A phenylalanine on one of the target's helices lay at the centre of the binding site, where several side chains of a nanobody converged on its ring. The target was a DNA-binding transcriptional regulator of the ArsR family from Actinomycetes, possibly a single domain of it, and the nanobody (VHH) had 112 residues. All structures and binding effects described here were computed, and none was measured.

Target sequence: MTHVADLHTVLAALAEPVRLEMTRRLFVTGEAVGCAALYDTVTKATASHHFKILREAGIVERHALGQGAAYTLRFEEVEAAYPGLLAAVLNAAPTR

Starting nanobody: EVQLVESGGGLVQAGGSLRLSCVASGILVSKHQLAWYRQPPGNERDWVATILLSVIVYADSVKGRFTVSRDNAKNTLYLQMNSLEPEDTATYYCWDVTSKIWGQGTLVTVSS

Predicted starting complex, target first:
């Protein structure tokens, strides 16, 4: 499986507001979540692009879910690579 | 069988503090992802905070006022609530994200 990317790549992946909110929702729910539950304001195609960026940075893992996809946060791997990063980033983000 | 039992709720004046406890059985609080939710009267349950290992994330409405902690020896999750406001009035629930089990809830009433 993909390793967690270098810090620059991880930070770039989390800098975009949609991807940051996707990551926050994955943490709060704690399990594989279907794509539609992770975004509100973008199309499915745009959401797929964002998930690809997160997956390539090693932040999320994609799983098949029926005809679609579900995602999990690679929490332990990201925390091991960058201790404290998720706490700082996710708590600094505005919540809805 | 997994059980979560909240306690510590009550009536408190605005500006006051209260500590809620969630005693777990059937799971280890040190290993499971756990959360606090609250349900204001007549409203849906709102997320308050989630803890997994050493990472705790809070809702904006409670940041800086509420603190989550654990006592692994007592298998207990805590919610320390400071600077309480009338808007914090709710039934507070402990939720095990991992096993999908709710506690029974404990009522917190903040009077002006």
């Amino acid at each position: 499986m993909t390793h967690v990317a270098d810090l620059h790549t991880v930070l770039a992946a989390l800098a975009e507001p949609v991807r940051l909110e996707m990551t926050r929702r994955l943490f709060v729910t704690g399990e594989a979540v279907g794509c539609a539950a992770l975004y509100d304001t973008v199309t499915k195609a745009t959401a797929s692009h964002h998930f690809k960026i997160l997956r390539e940075a090693g932040i999320v893992e994609r799983h098949a879910l029926g005809q679609g996809a579900a995602y999990t946060l690679r929490f332990e791997e990201v925390e091991a690579a960058y201790p404290g990063l998720l706490a700082a980033v996710l708590n600094a983000a505005p919540t809805r | 069988e997994v059980q979560l039992v909240e306690s510590g709720g009550g009536l408190v004046q605005a500006g006051g503090s209260l500590r809620l406890s969630c005693v777990a059985s059937g799971i280890l609080v040190s290993k499971h992802q756990l959360a606090w939710y609250r349900q204001p009267p007549g409203n849906e349950r709102d997320w308050v905070a989630t803890i997994l290992l050493s990472v705790i994330v809070y809702a904006d409405s409670v940041k800086g006022r509420f603190t989550v902690s654990r006592d692994n020896a007592k298998n207990t999750l805590y919610l320390q609530m400071n600077s309480l406001e009338p808007e914090d009035t709710a039934t507070y629930y402990c939720w095990d994200v991992t096993s999908k089990i709710w506690g029974q809830g404990t009522l917190v009433t903040v009077s002006s």

Numbering is sequential along each chain and follows no antibody scheme. In the starting model, Thr50, Leu52, Val55 and Val57 of the nanobody's CDR2 surrounded that phenylalanine, target Phe27. The same loop reached target Phe75, Ala87 and Leu90, and its backbone formed hydrogen bonds to target Arg24 and Asn91. CDR1, CDR3 and the framework supplied the remaining contacts. Each mutant was made from, and compared with, the best design at that point, termed the reference.

## Ile56Tyr and Val57Ser

The predicted binding outlook for Ile56Tyr with Val57Ser was strongly negative. Binder Val57 had rested against target Phe27, Leu90 and Asn91, while the backbone of Ile56 bonded to that asparagine. The mutant could not be placed reliably on the target. A small, polar serine probably covered this largely nonpolar patch poorly, although the tyrosine may also have contributed. Neither substitution was kept.

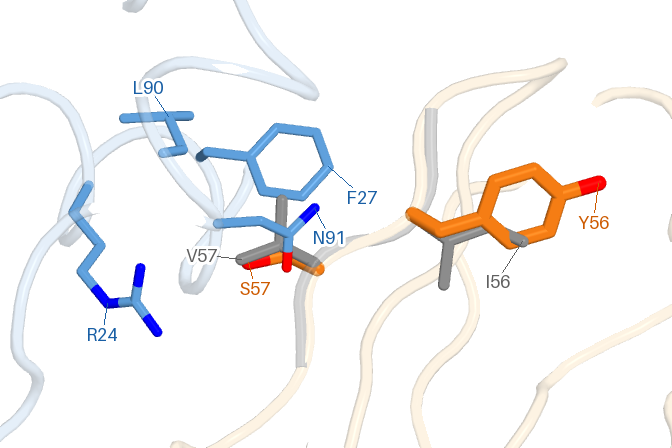
Val57Ser and Ile56Tyr laid onto the earlier pose, with old side chains in gray, new ones in orange and target Arg24, Phe27, Leu90 and Asn91 in blue. The close-ups each come from a single predicted structure, whose polar contacts are dashed; the text goes by what most predictions agree on, which may be fewer bonds.

## Val55Arg

Val55Arg, when placed in the reference, seemed highly unfavorable to modelled binding and was discarded. The valine had touched target Phe27, Phe75 and Ala87, and no dependable arrangement emerged for the arginine. A long, charged side chain was apparently hard to accommodate in this version of the loop, for reasons the contacts did not reveal.

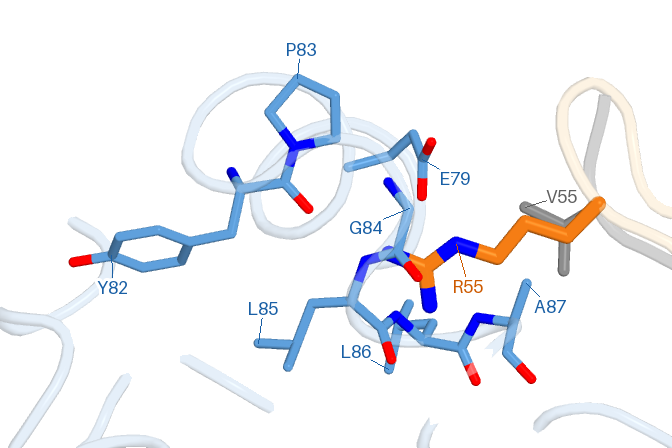
Val55Arg laid onto the earlier pose, near target Glu79, Pro83, Gly84 and Ala87.

## Leu52Ser and Tyr58Asp

The mutant carrying Leu52Ser and Tyr58Asp was expected to bind less tightly than the reference. Binder Leu52 had lain against target Phe27 and Phe75, and the backbone of binder Tyr58 had bonded to target Arg24 and Asn91. The new binding geometry was uncertain. Serine may have been too short to cover the aromatic rings, but its effect could not be separated from that of the aspartate. The starting design remained the reference.

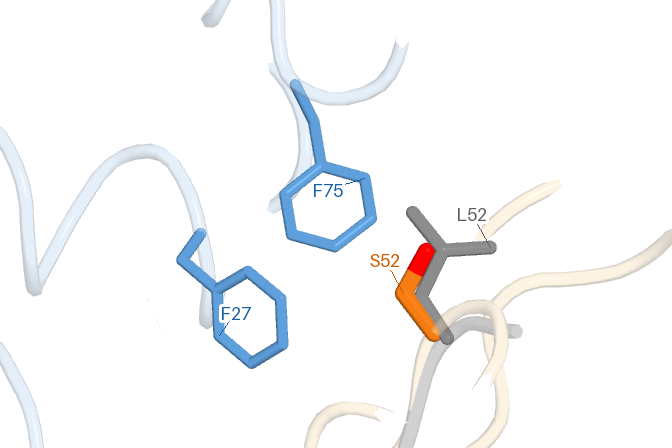
Leu52Ser beside target Phe27 and Phe75.

## Leu53Arg and Val57Thr

The overall prediction for Leu53Arg with Val57Thr was much poorer binding, and both were dropped. Binder Leu53 had contacted target Phe75, and binder Val57 the patch around target Leu90, but the mutant gave no trustworthy complex. Threonine resembles valine in shape while exchanging a methyl for a hydroxyl, and arginine introduces a charge. Either could have made a nonpolar contact more costly to bury.

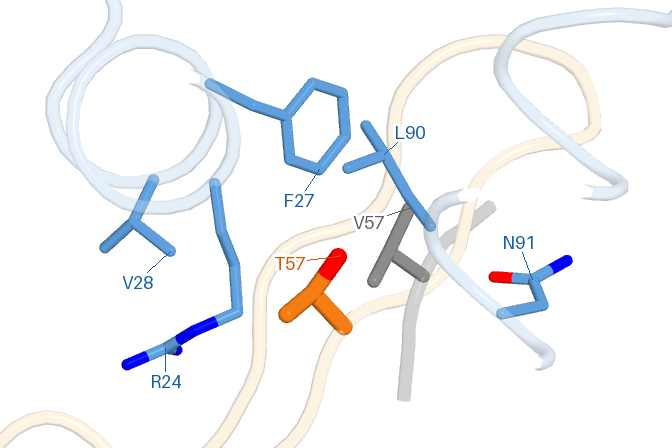
Val57Thr among target Arg24, Phe27, Val28, Leu90 and Asn91.

## Leu52Arg

In the Leu52Arg mutant, predicted binding was enhanced. The arginine retained the leucine's contacts with target Phe27 and Phe75 and added a salt bridge to target Glu76. Its hydrocarbon stem can lie along aromatic rings while its charged tip reaches a carboxylate, which plausibly suited a hydrophobic patch with an acidic rim. This mutant became the reference.

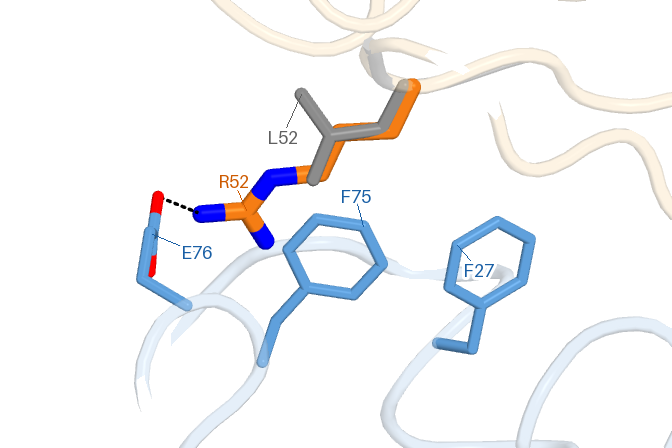
Leu52Arg with target Phe27, Phe75 and Glu76.

## Val55Arg and Tyr58Met

For Val55Arg with Tyr58Met, the computed binding outlook was positive, and both were carried forward. Binder Val55 had by then been touching target Phe27, Phe75, Glu79 and Ala87. Arginine gave up the Phe27 contact, kept the others, reached target Gly84 and formed a salt bridge with Glu79. The backbone of binder Met58 bonded to target Asn91 but no longer to Arg24. Nearby, binder Leu53 gained contacts with target Glu76 and Glu79, and binder Val57 with target Ala87.

Val55Arg had fared very badly in the starting design, so its effect evidently depended on its neighbors. Binder Arg52, Met58 or both may have allowed the loop to settle where the new arginine could reach the acidic rim.

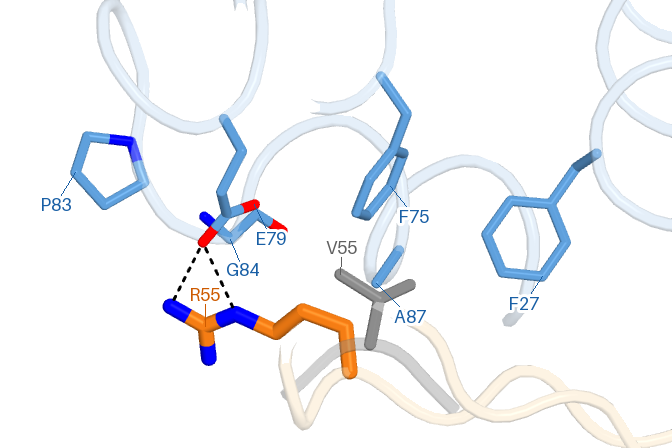
Val55Arg with target Phe27, Phe75, Glu79, Gly84 and Ala87.

## Val57Ile

The Val57Ile mutant was predicted to hold the target less tightly than the reference and was not retained. Isoleucine touched the same target residues as valine, namely Phe27, Ala87, Leu90 and Asn91, so the contacts alone did not explain the decline. Since the two side chains differ by only a methylene group, a reasonable inference was that valine already filled the available space.

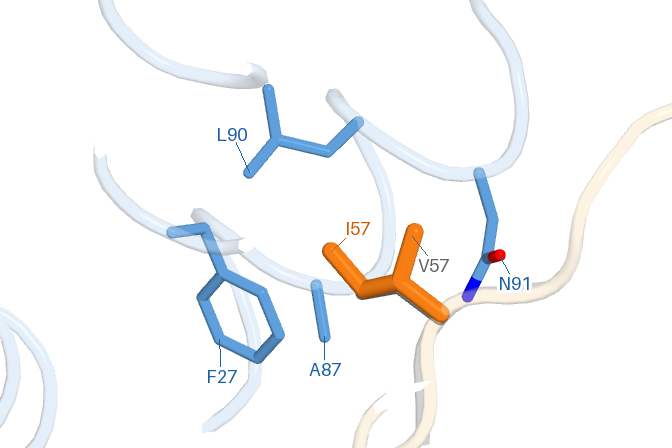
Val57Ile among target Phe27, Ala87, Leu90 and Asn91.

## Ser30Glu and Met58Tyr

Taken together, Ser30Glu and Met58Tyr improved predicted binding and gave a new reference. Binder position 30 made no lasting target contact in either form, and the restored tyrosine kept the backbone bond to target Asn91. The gains appeared elsewhere: binder Lys63 bonded to the backbone of target Ala93, binder Val97 met target Gly30, and binder Lys100 formed a salt bridge with target Glu31. These suggested an indirect adjustment of the interface, attributable to neither substitution alone. The result also showed that binder Arg55 could be accommodated without Met58.

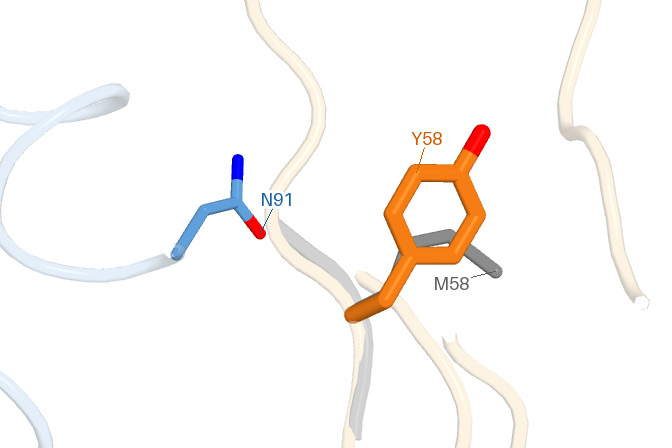
Met58Tyr beside target Asn91.

## Ile56Leu and Val97Leu

With Ile56Leu and Val97Leu, modelled binding was essentially preserved. Binder position 56 still bonded to target Asn91 through its backbone, an interaction that need not distinguish leucine from isoleucine. In CDR3, the contact made by position 97 moved from target Gly30 to Thr29. This exchange brought no evident advantage, and the reference was left unchanged.

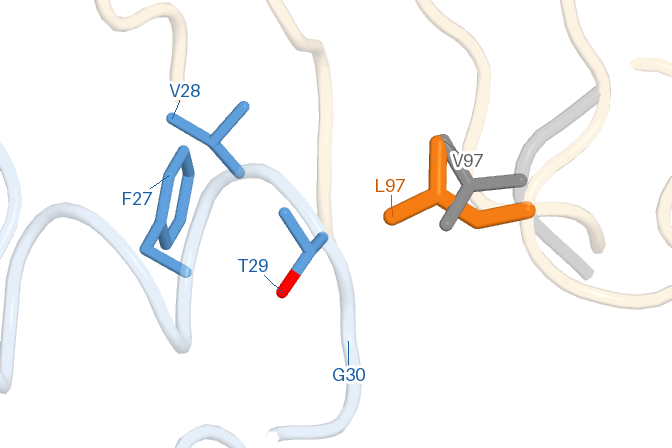
Val97Leu near target Phe27, Val28, Thr29 and Gly30.

## Leu28Ile

The predicted outlook for Leu28Ile was neutral. Neither side chain at this CDR1 position engaged the target consistently, so an exchange between similar hydrophobic residues presumably had little bearing on the interface. The reference kept its leucine.

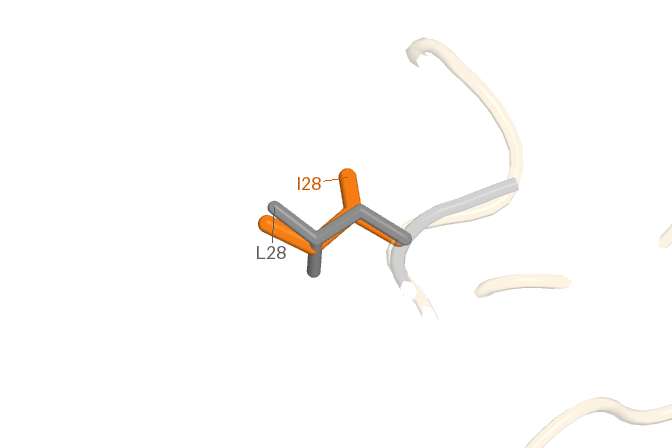
Leu28Ile, with no target residue close enough to be drawn.

## Val57Ile and Lys100Tyr

Introducing Val57Ile with Lys100Tyr appeared very unfavorable to computed binding, and the pair was rejected. The mutant had no well-defined position on the target. Tyrosine lacks the charge with which binder Lys100 had paired with target Glu31, and isoleucine at position 57 had already proved detrimental in an earlier reference. The larger decline here suggested an added cost from replacing the lysine, although that substitution was not examined alone.

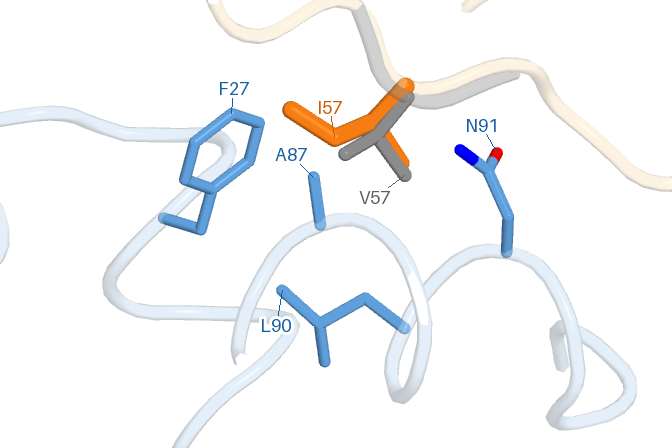
Val57Ile laid onto the earlier pose, with target Phe27, Ala87, Leu90 and Asn91.

## Gln33Met and Arg55Val

The mutant combining Gln33Met and Arg55Val was expected to bind far less tightly than the reference. Binder Gln33 had only grazed target Gly30, whereas methionine lay against both Val28 and Gly30. Valine at binder position 55 regained target Phe27 but lost Gly84 and the salt bridge to Glu79. Binder Leu53 also parted from target Glu76 and Glu79, and binder Val57 from target Ala87. The contacts that had arrived with Arg55 thus left with it, making its removal the likelier cause, though the methionine could not be excluded. Neither change was kept.

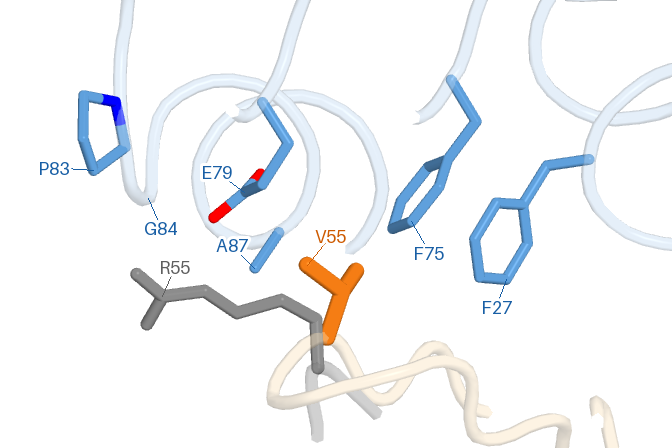
Arg55Val with target Phe27, Phe75, Glu79, Gly84 and Ala87.

## Arg52Trp and Val57Tyr

The net prediction for Arg52Trp with Val57Tyr was much weaker binding, and the reference stood. No reliable complex was obtained. Tryptophan could not reproduce the salt bridge from binder Arg52 to target Glu76, and tyrosine probably crowded a site where even isoleucine had been disfavored.

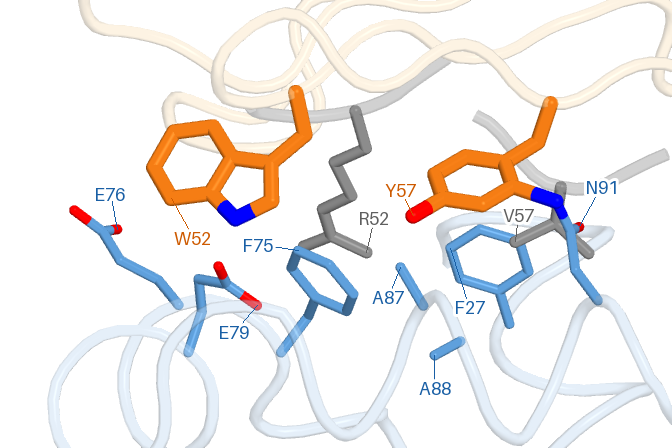
Val57Tyr and Arg52Trp with target Phe27, Phe75, Glu76, Ala87 and Asn91.

## Arg52Tyr and Val57Phe

In the mutant bearing Arg52Tyr and Val57Phe, predicted binding was greatly diminished. Its placement was again unresolved, and it was set aside. Phenylalanine kept binder position 57 nonpolar, so excess bulk there, loss of the charge at position 52, or both could have been responsible. Aromatic residues on the target evidently did not guarantee a good fit for aromatic partners.

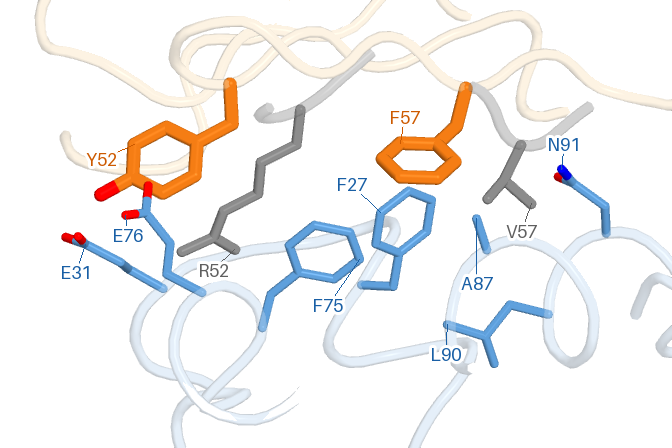
Val57Phe and Arg52Tyr with target Phe27, Phe75, Glu76, Leu90 and Asn91.

## Gln33Gly and Val97Thr

The modelled binding outlook for Gln33Gly with Val97Thr was positive, and this mutant became the reference. Glycine gave up the glutamine's marginal contact with target Gly30. Binder Thr97 lay against target Thr29 instead of Gly30, and binder Trp95 also came to rest on Thr29. Removing the glutamine side chain may have made room for CDR3, while a small polar threonine may have suited the edge of the site. Leucine at position 97 had also reached target Thr29 without evident benefit, so that contact alone was an unlikely explanation, and the gain belonged to the pair.

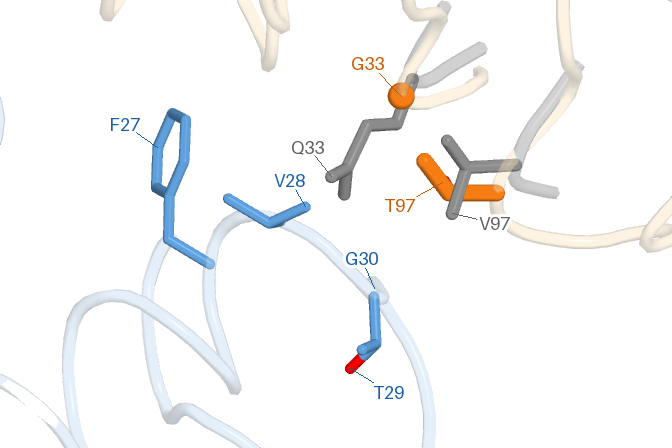
Val97Thr and Gln33Gly near target Phe27, Val28, Thr29 and Gly30.

## Arg52Leu and Arg55Val

Arg52Leu and Arg55Val, when placed in the reference, seemed strongly unfavorable to predicted binding. In that reference, binder Arg52 lay on target Phe27 and Phe75 and bonded to the Phe27 backbone, no longer pairing with Glu76, while binder Arg55 retained its salt bridge to target Glu79. With both starting residues restored, the nanobody shifted. Its Leu52 met target Phe27, Ala87 and Asn91, its Val55 touched only Phe27, and its Leu53, Val57 and Trp95 lost contact with target Glu79, Ala87 and Thr29, respectively. The arginines, which were retained, probably fixed the loop's position through directional polar interactions.

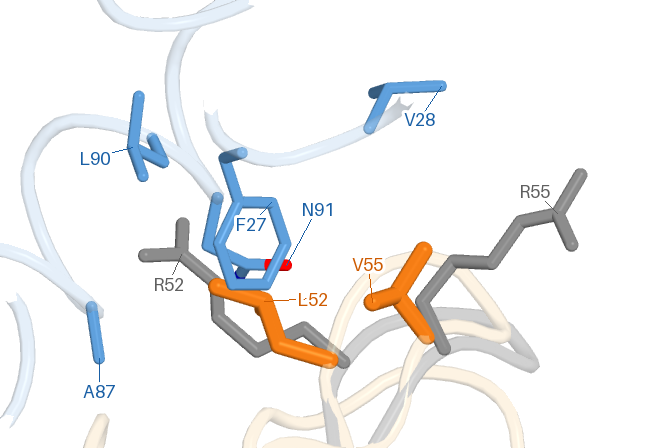
Arg55Val and Arg52Leu, with the old binder laid onto the new pose, near target Phe27, Val28, Ala87, Leu90 and Asn91.

## Thr50Asp and Tyr58Ile

The mutant with Thr50Asp and Tyr58Ile was predicted to bind much more weakly and was discarded. Binder Thr50 had abutted target Phe27, where burying a carboxylate would probably be costly. Isoleucine, which branches close to the main chain, might also have disturbed the backbone bond from binder position 58 to target Asn91. Without a credible model of the complex, both explanations remained open.

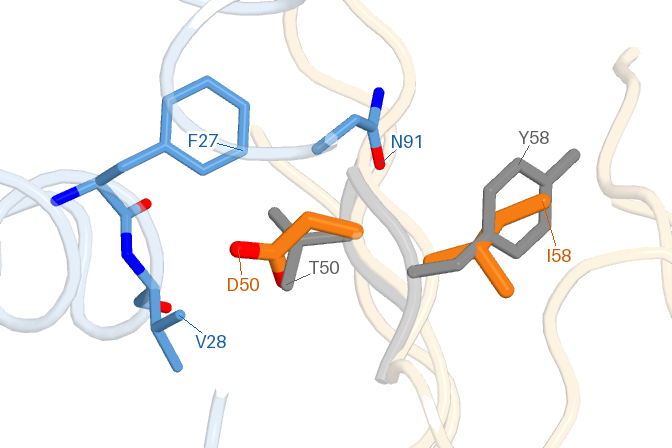
Thr50Asp and Tyr58Ile laid onto the earlier pose, with target Phe27, Val28 and Asn91.

## Tyr58Thr and Thr97Tyr

For Tyr58Thr with Thr97Tyr, the computed result was far poorer binding, and neither was adopted. The mutant's orientation on the target could not be established. Threonine again put a β-branched residue at binder position 58, possibly unsettling the backbone beside target Asn91, and tyrosine may have been too large for the space beside target Thr29.

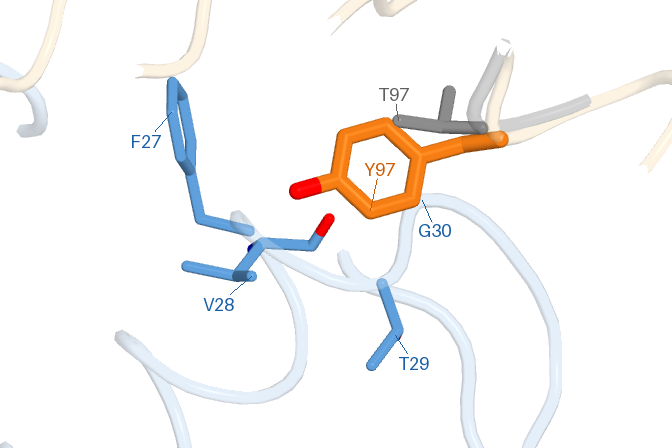
Thr97Tyr laid onto the earlier pose, near target Phe27, Val28, Thr29 and Gly30.

## The final design and the target's preferences

The best design overall was the reference established by Gln33Gly and Val97Thr. It differed from the start by Ser30Glu, Gln33Gly, Leu52Arg, Val55Arg and Val97Thr, had a confidently modelled interface and was predicted to bind far better.

Final nanobody: EVQLVESGGGLVQAGGSLRLSCVASGILVEKHGLAWYRQPPGNERDWVATIRLSRIVYADSVKGRFTVSRDNAKNTLYLQMNSLEPEDTATYYCWDTTSKIWGQGTLVTVSS

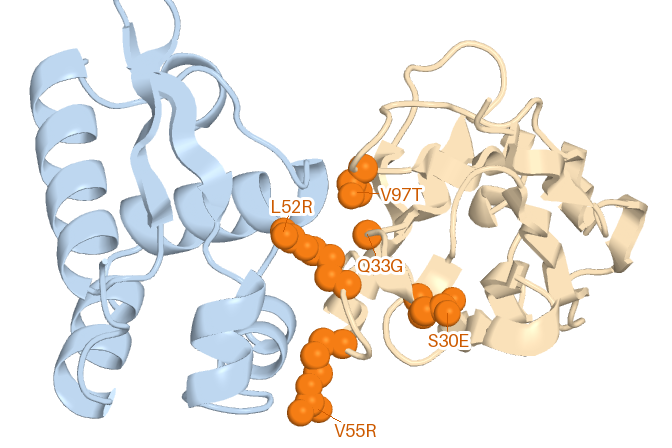
The final complex, with the target in pale blue, the binder in pale orange and side chains that differ from the start as orange spheres.

The predictions favored an interface carried by CDR2, which covered the target's Phe27 and Phe75 and engaged the acidic rim beside them. Arginine was preferred at binder positions 52 and 55, the former finally bonding to the backbone of target Phe27 and the latter pairing with target Glu79, although Arg55 was successful only in designs that also held Arg52. Binder position 57 called for the compact, nonpolar valine, as every mutant with a larger or more polar residue there fared worse. Binder Thr50 and Leu53 completed the packing, while positions 56 and 58 held target Asn91 through their backbones, with isoleucine or leucine tolerated at the first and tyrosine or methionine at the second.

Around this core, the favored design placed binder Trp95, a small Thr97 and Lys100 against target Thr29, with the lysine also touching Glu31. Framework Trp47, Asp60 and Lys63 met target Val28, Thr95 and Asn91, respectively, but were never varied. The predictions argued most clearly against replacing binder Val57 or removing the two arginines. On the weaker evidence of paired substitutions, they also discouraged aspartate at binder position 50, arginine at 53, acidic or β-branched residues at 58, and tyrosine at 56, 97 or 100.